A phenylalanine, set among the strands of a PilZ domain-containing protein from Oceanospirillaceae, lay beneath the CDR3 loop of the starting design, a 124-residue nanobody. All structures here were modeled, so every effect on binding is a prediction rather than a measurement.

Target: MTESFAITDLSEDSGSSNRRRDARRMAFWTVSFQDLSGKWSRAKTDNVSAGGLQIIADTSFPNGTKLFVRMPLIYREHKKQIEAIVEVRYAVASSVGFKTGLMFTRITDPDREFLRAYSEKEI

Starting binder: QVQLQESGGGLVQAGGSLKLSCTASGLTPNTNELGWFRQIARKKREFVASIKVSDGSTNYLDSVKGRFIISRDDAKNTLYLQMNSLKPEDTAVYYCAALLVLRVSRFELEYIYWGQGTQVTVSS

Here is the predicted structure of the unmutated complex.
Amino acid sequence: MTESFAITDLSEDSGSSNRRRDARRMAFWTVSFQDLSGKWSRAKTDNVSAGGLQIIADTSFPNGTKLFVRMPLIYREHKKQIEAIVEVRYAVASSVGFKTGLMFTRITDPDREFLRAYSEKEI
Amino acid sequence: QVQLQESGGGLVQAGGSLKLSCTASGLTPNTNELGWFRQIARKKREFVASIKVSDGSTNYLDSVKGRFIISRDDAKNTLYLQMNSLKPEDTAVYYCAALLVLRVSRFELEYIYWGQGTQVTVSS
Repeated sequence: MTESFAITDLSEDSGSSNRRRDARRMAFWTVSFQDLSGKWSRAKTDNVSAGGLQIIADTSFPNGTKLFVRMPLIYREHKKQIEAIVEVRYAVASSVGFKTGLMFTRITDPDREFLRAYSEKEI
Repeated sequence: QVQLQESGGGLVQAGGSLKLSCTASGLTPNTNELGWFRQIARKKREFVASIKVSDGSTNYLDSVKGRFIISRDDAKNTLYLQMNSLKPEDTAVYYCAALLVLRVSRFELEYIYWGQGTQVTVSS
């Protein structure tokens, strides 16, 4: 079974390193996500990194859940629609919903580079 | 959400037959394939048989070809496995499975839903 990983190698980026070492930056962007039933839902991020997102979700997702995410954004001169497959790493109840950690398992190199540059405050 | 429930397992003598059923609810148009797997203690789950939703084509584990027949009743949302000429090595927990495939943008998202399993025991 062949998957479209040719544009991103997340396993190499996380081989000997902890994903939590990627720089994280506050970002309050709208994200749409779709589960395997085809149902679309919305959330807001509260931080982003080259390796993933944290979102505030209305429901708890089991760890390991795979989702498609789409995040249209306008930031300064950048107009982008960031798209990725993510895996749920944690979901923690809070007063504002479930703080949900999402790790990118598939993302294009340009989209990952945008998030890296943003999260490292280069842009 | 997809829910799968197996029934029809039990104890049977070698050479006998059993028919397993799997009632499905919550299947979506992106359900690509339905199938049966089995698991013998301390081993990985093993593919047994499948049927494609789109065209009804079937596939079988070599060791069950000619003995097992997968079929489905769309009106009842029920998947069947007719098991004939059973052997002691067919003893396992049998699981119904549904493969969902969502293609969106340039990505493909896959997931397998599993039933709870039904025990089949074949005595010599």

That phenylalanine was target F68 (numbering is sequential along each chain, not an antibody scheme). Binder V104, S105 and F107 gathered around it, while binder N30, L109 and Y111 met target L36.

The first variant made the binder changes L102G and L109G. L102 had rested on target Q34, and L109 on target L36, K66, L67 and I85. The binder bearing both glycines was predicted to stick worse than the starting design, the current lead. No reliable pose emerged, perhaps because glycine removed nonpolar surface and loosened the loop.

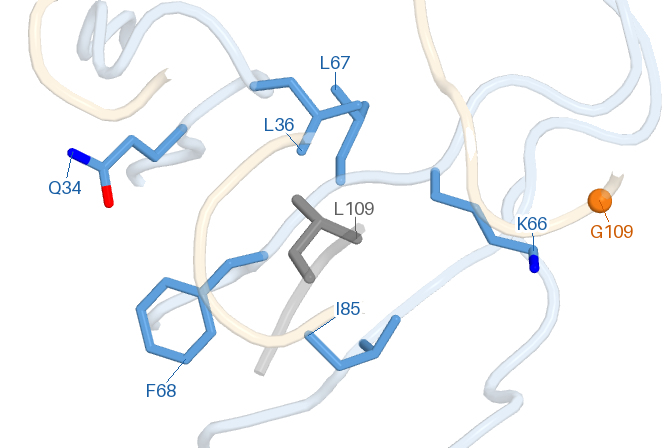
L109G is overlaid on the earlier pose, with the old side chain gray, the new residue orange, and target residues including L36, L67 and I85 blue. Here and below, any dashes link polar atoms that lie close in one sampled model; the discussion ignores those that don't recur across predictions.

V104Y and S105R replaced two residues lying against target F68, with S105 also hydrogen-bonded to target E83. The pair likely disfavored complex formation. The binder could not be placed with confidence. Arginine can pair with glutamate, but these larger side chains may have lacked room.

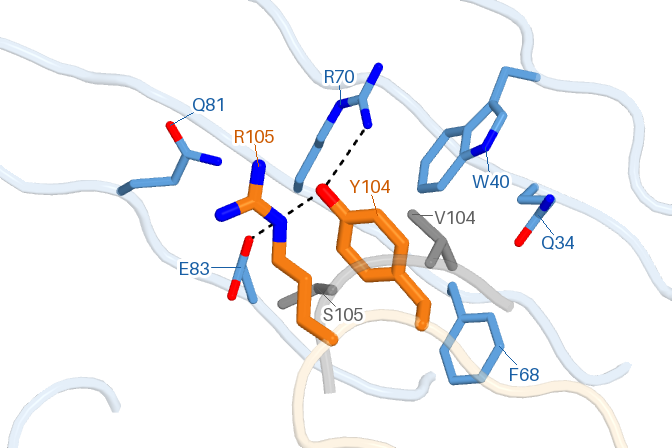
V104Y and S105R are shown with target W40, F68, R70 and E83.

L34M in CDR1 and I112T in CDR3 altered residues with no steady target contact. In predicted binding, the variant was on par with the current lead, which was kept. T112 settled against target F5 and M34 grazed it, apparently for little net gain.

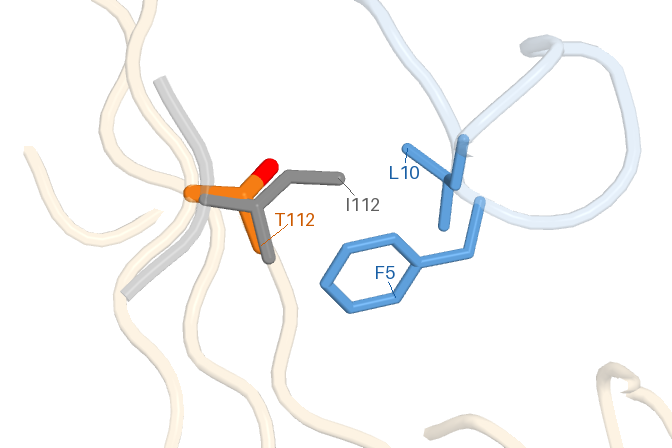
I112T is shown near target F5 and L10, with the old binder laid onto the new pose.

L102Q and L109Y exchanged the leucines on target Q34 and on the patch around target L67. The changes seemed to hurt, and modeling gave no dependable complex. Tyrosine may have been too broad for a leucine's place, though the glutamine could equally have been responsible.

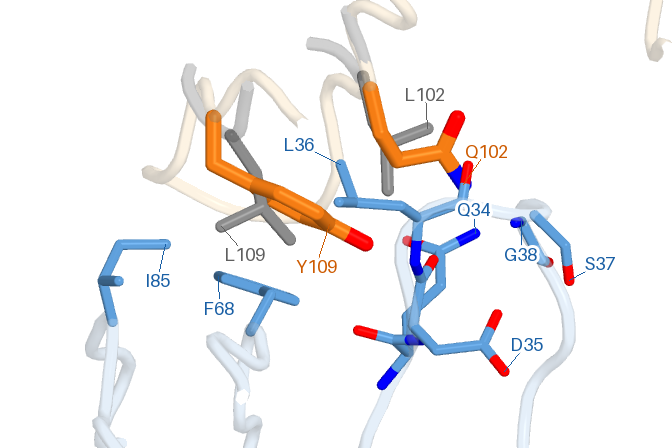
L109Y and L102Q are overlaid on the earlier pose beside target Q34, L36 and I85.

S105I removed the hydroxyl bonded to target E83, and Y113F altered a ring that only brushed target L36. Together they appeared detrimental to modeled binding. The pose became uncertain, plausibly in part because isoleucine offered the glutamate no hydrogen bond.

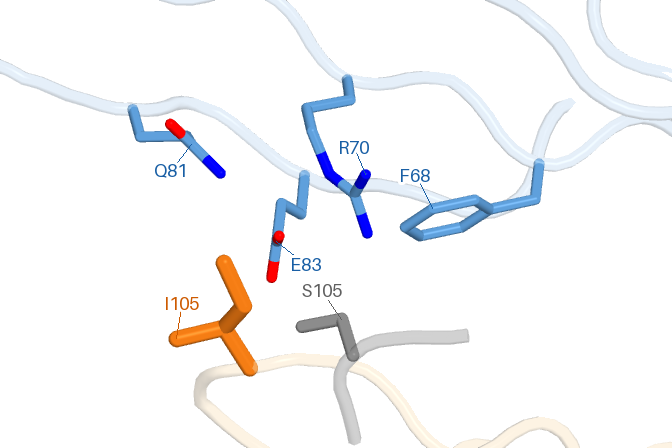
S105I is shown with target F68, R70 and E83.

L102V shortened the side chain on target Q34, while L109Q put an amide where leucine had met target L36, L67 and I85. Carrying both, the binder formed a weaker predicted interaction than the current lead. No convincing arrangement was found, and a polar group may have been costly among those aliphatic residues.

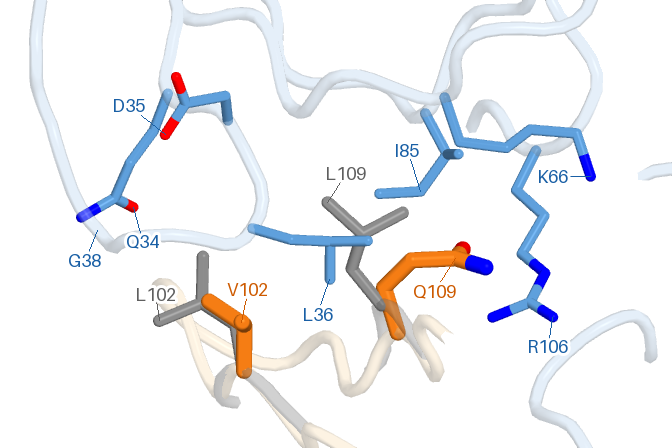
L109Q and L102V are overlaid on the earlier pose near target Q34, L36 and I85.

N30M replaced the CDR1 asparagine bonded to the backbone of target L36, and F107D replaced the ring spanning target F68, E83, A84, I85 and R106. This binder was expected to stick worse than the current lead. Its placement was unresolved. Aspartate presumably sacrificed packing and brought a like charge near target E83, while methionine could not mimic the amide.

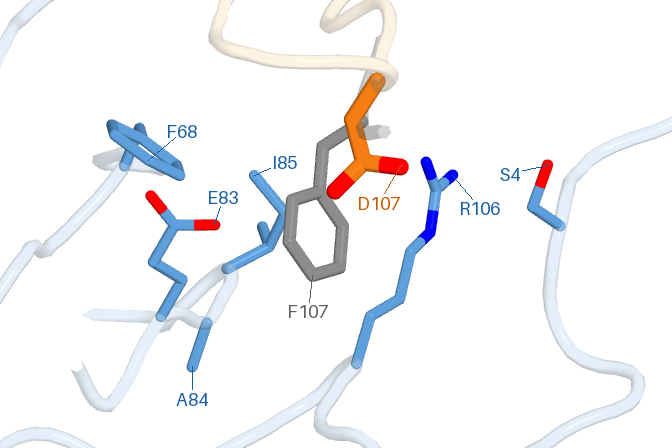
F107D is overlaid on the earlier pose among target F68, E83, I85 and R106.

L102W and S105L enlarged the residue on target Q34 and the serine on target F68 and E83. They likely disfavored complex formation. No trustworthy contacts could be read, leaving crowding and loss of the serine's hydrogen bond as possible causes.

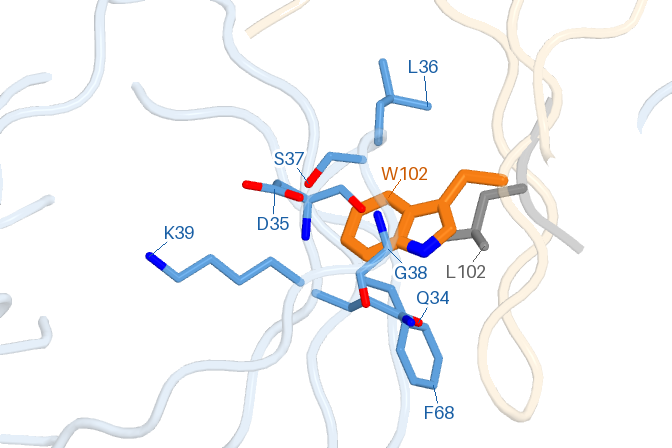
L102W is overlaid on the earlier pose beside target Q34, L36 and G38.

L109R and Y113K put positive charges in place of the leucine on target L36, K66, L67 and I85 and the tyrosine skimming L36. They presumably made the binder inferior to the current lead. It found no well-defined pose, possibly because arginine suited neither the nonpolar patch nor the neighboring target lysine.

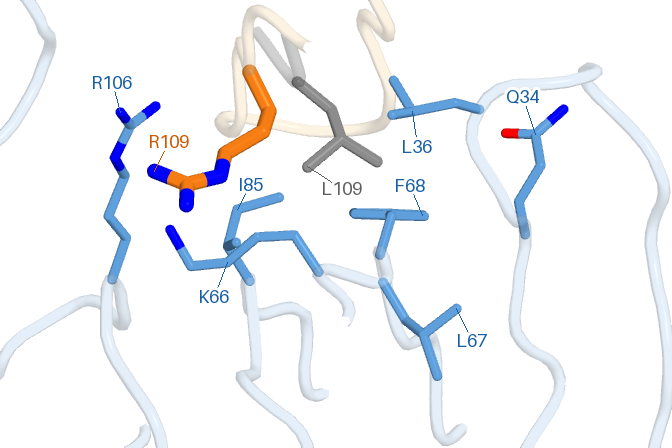
L109R is overlaid on the earlier pose with target L36, K66, L67 and I85.

The binder changes R106Y and Y113M affected residues in glancing contact with target T108 and L36, respectively. They seemed to hurt, and the complex could no longer be modeled reliably. Such light original contacts did not explain the result.

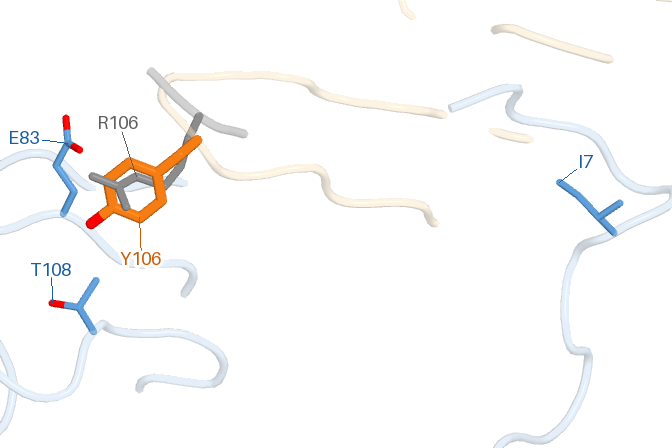
Binder R106Y is shown with target I7, E83 and T108.

N30L removed the amide bonded to the backbone of target L36, and L102E placed an acid where leucine had lain on target Q34. The combination appeared detrimental to predicted binding. With no credible pose to inspect, either the missing hydrogen bond or the new charge could have been the cause.

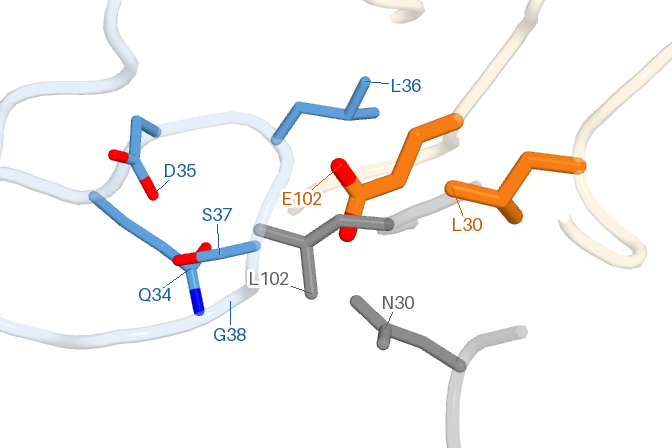
L102E and N30L are shown with target Q34, D35 and L36.

L102A trimmed the leucine on target Q34, and E108P replaced a glutamate with no steady partner. With these, the computed interaction was weaker than that of the current lead. The binding geometry was left in doubt. Alanine may have given up packing, or proline may have distorted CDR3.

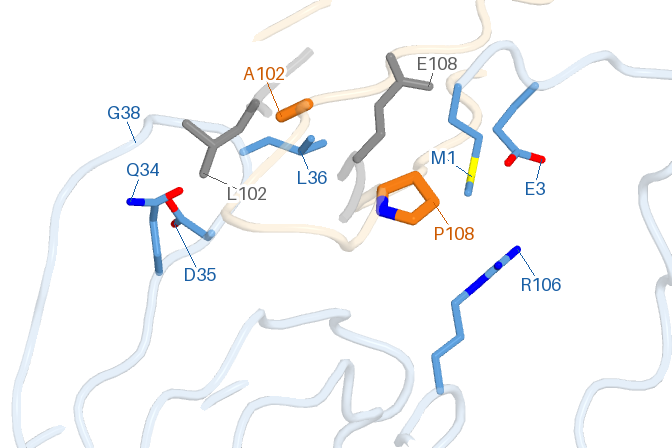
E108P and L102A are shown with target E3, Q34 and R106.

E108V replaced the same unengaged glutamate, and Y111V shrank the side chain resting on target L36. The binder bearing both valines was predicted to stick better and became the current lead. V108 lightly touched target E3 and R106, while V111 stayed on target L36. Binder L99 gained packing against target E3, as did binder Y113 against target L36. Removing a negative charge near E3 may have let the target's N-terminal segment approach, but neither change was tested alone.

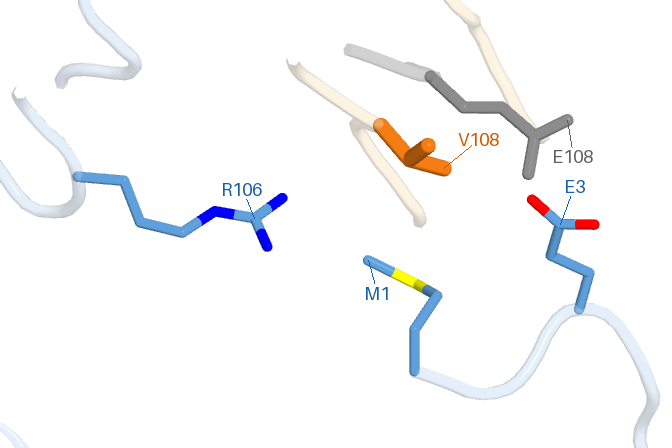
E108V is shown with target M1, E3 and R106.

L109M and V111Q followed, changing the leucine on target L36, K66, L67 and I85 and the new valine on L36. They likely favored complex formation, and both were carried forward. M109 kept the leucine's partners and added target F68. Q111 lay along target L36, T65 and K66 and hydrogen-bonded to the K66 backbone. Binder E110 also gained a backbone hydrogen bond with K66, while binder V104 lost a contact with target W40. The added polar bonds plausibly fastened CDR3 to the strand, although methionine's share could not be separated.

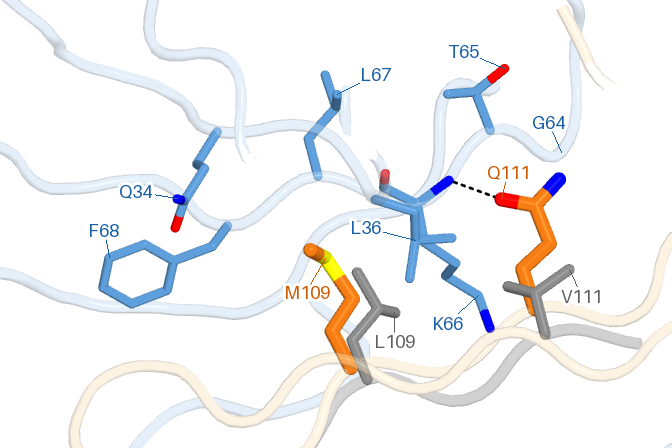
L109M and V111Q are shown with target L36, T65, K66 and F68.

S105E and F107N replaced the serine bonded to target E83 and the ring lying across target F68, E83, A84, I85 and R106. In predicted binding, they made the variant far inferior to the current lead. E105 stayed on F68 and formed a salt bridge with target R70, but the bond to E83 was gone, and N107 reached only I85. The new ion pair apparently could not repay those losses.

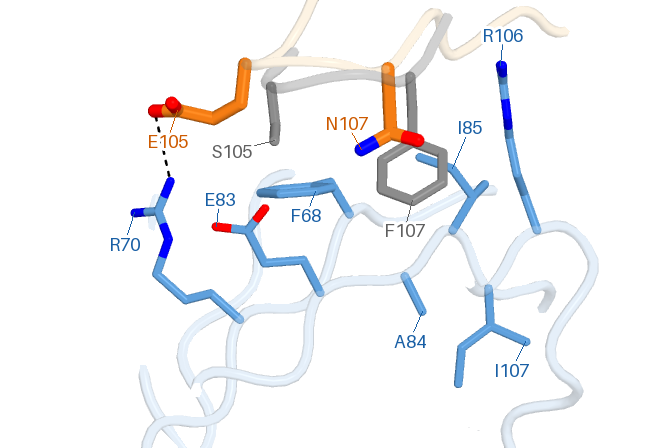
F107N and S105E are shown with target F68, R70, E83 and I85.

L34I and S50W involved target F5, which in the current lead was grazed by binder L34 and pressed against S50 of CDR2. The changes seemed to hurt. I34 remained marginal, while W50 contacted target S4 and F5 and hydrogen-bonded to S4. However, binder N32 lost its bond to the backbone of target E3, binder F47 left F5, and binder L99 left S4. The bulky indole may have nudged the target's N-terminal segment away from those partners.

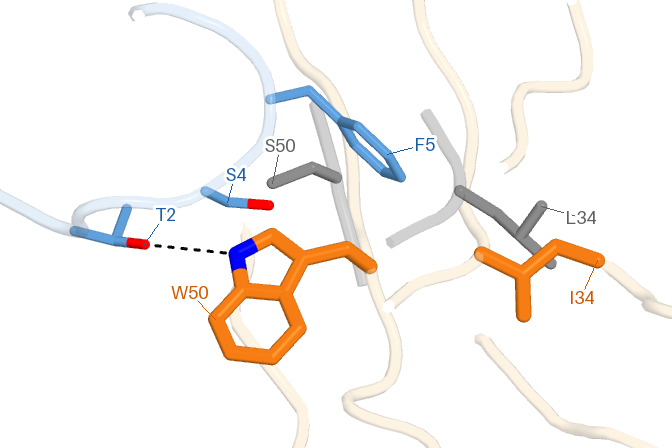
S50W and L34I are shown with target T2, S4 and F5.

L99K replaced a leucine lying on target E3, S4 and F5, and M109L restored leucine where methionine had touched target L36, K66, L67, F68 and I85. The pair appeared beneficial to modeled binding and was kept. K99 hydrogen-bonded to the E3 backbone while still contacting F5, and L109 traded F68 for target D35. Binder F47 gained target A6, and binder V101 shifted from target E3 to T2. Target E3 also lost its hydrogen bond with binder N32 and its salt bridge with binder R103. Lysine may have suited this spot by combining a nonpolar stem with a hydrogen-bonding tip, but the mixed gains and losses did not fully explain the outcome.

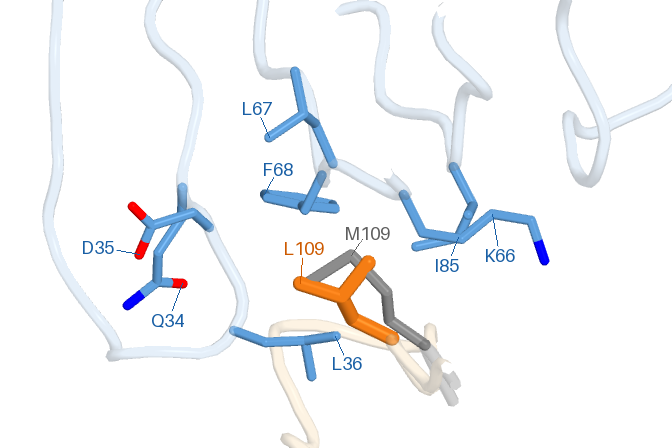
M109L is shown with target D35, L36, K66, L67 and I85.

That variant was the best overall. It differed from the start by L99K, E108V and Y111Q and was predicted to bind far better, with moderate confidence in the modeled interface.

Final binder: QVQLQESGGGLVQAGGSLKLSCTASGLTPNTNELGWFRQIARKKREFVASIKVSDGSTNYLDSVKGRFIISRDDAKNTLYLQMNSLKPEDTAVYYCAAKLVLRVSRFVLEQIYWGQGTQVTVSS

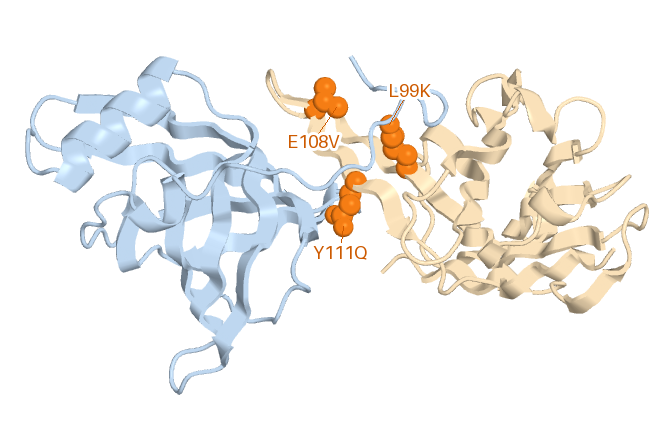
The final complex is shown with the target pale blue, the binder pale orange, and the side chains that differ from the start as orange spheres.

Against the target's strands, the predictions favored a binder with an aromatic ring at 107 over target F68 and I85, and leucine or methionine at 109 among target L36, L67 and I85. Neutral hydrogen-bonding side chains flanked this core: binder S105 to target E83, Q111 to the backbone of target K66, and N30 to the backbone of target L36. Leucine at binder position 102 and valine at 104 were worth keeping, and valine at 108 accompanied a gain.

The target's N-terminal segment supplied a second surface. There the predictions favored lysine at binder position 99 for the backbone of target E3, and a small residue at 50. Binder E33, F37, F47, A97 and I112 helped enclose target F5, while the binder's framework residues F37, R45 and W114 met target L10.

They disfavored small polar residues at binder position 107, glycine or polar and charged side chains at 109, nonpolar replacements at 30, and extra bulk at 50, 104 or 105. Because changes always came in pairs, each single-position preference remained an inference.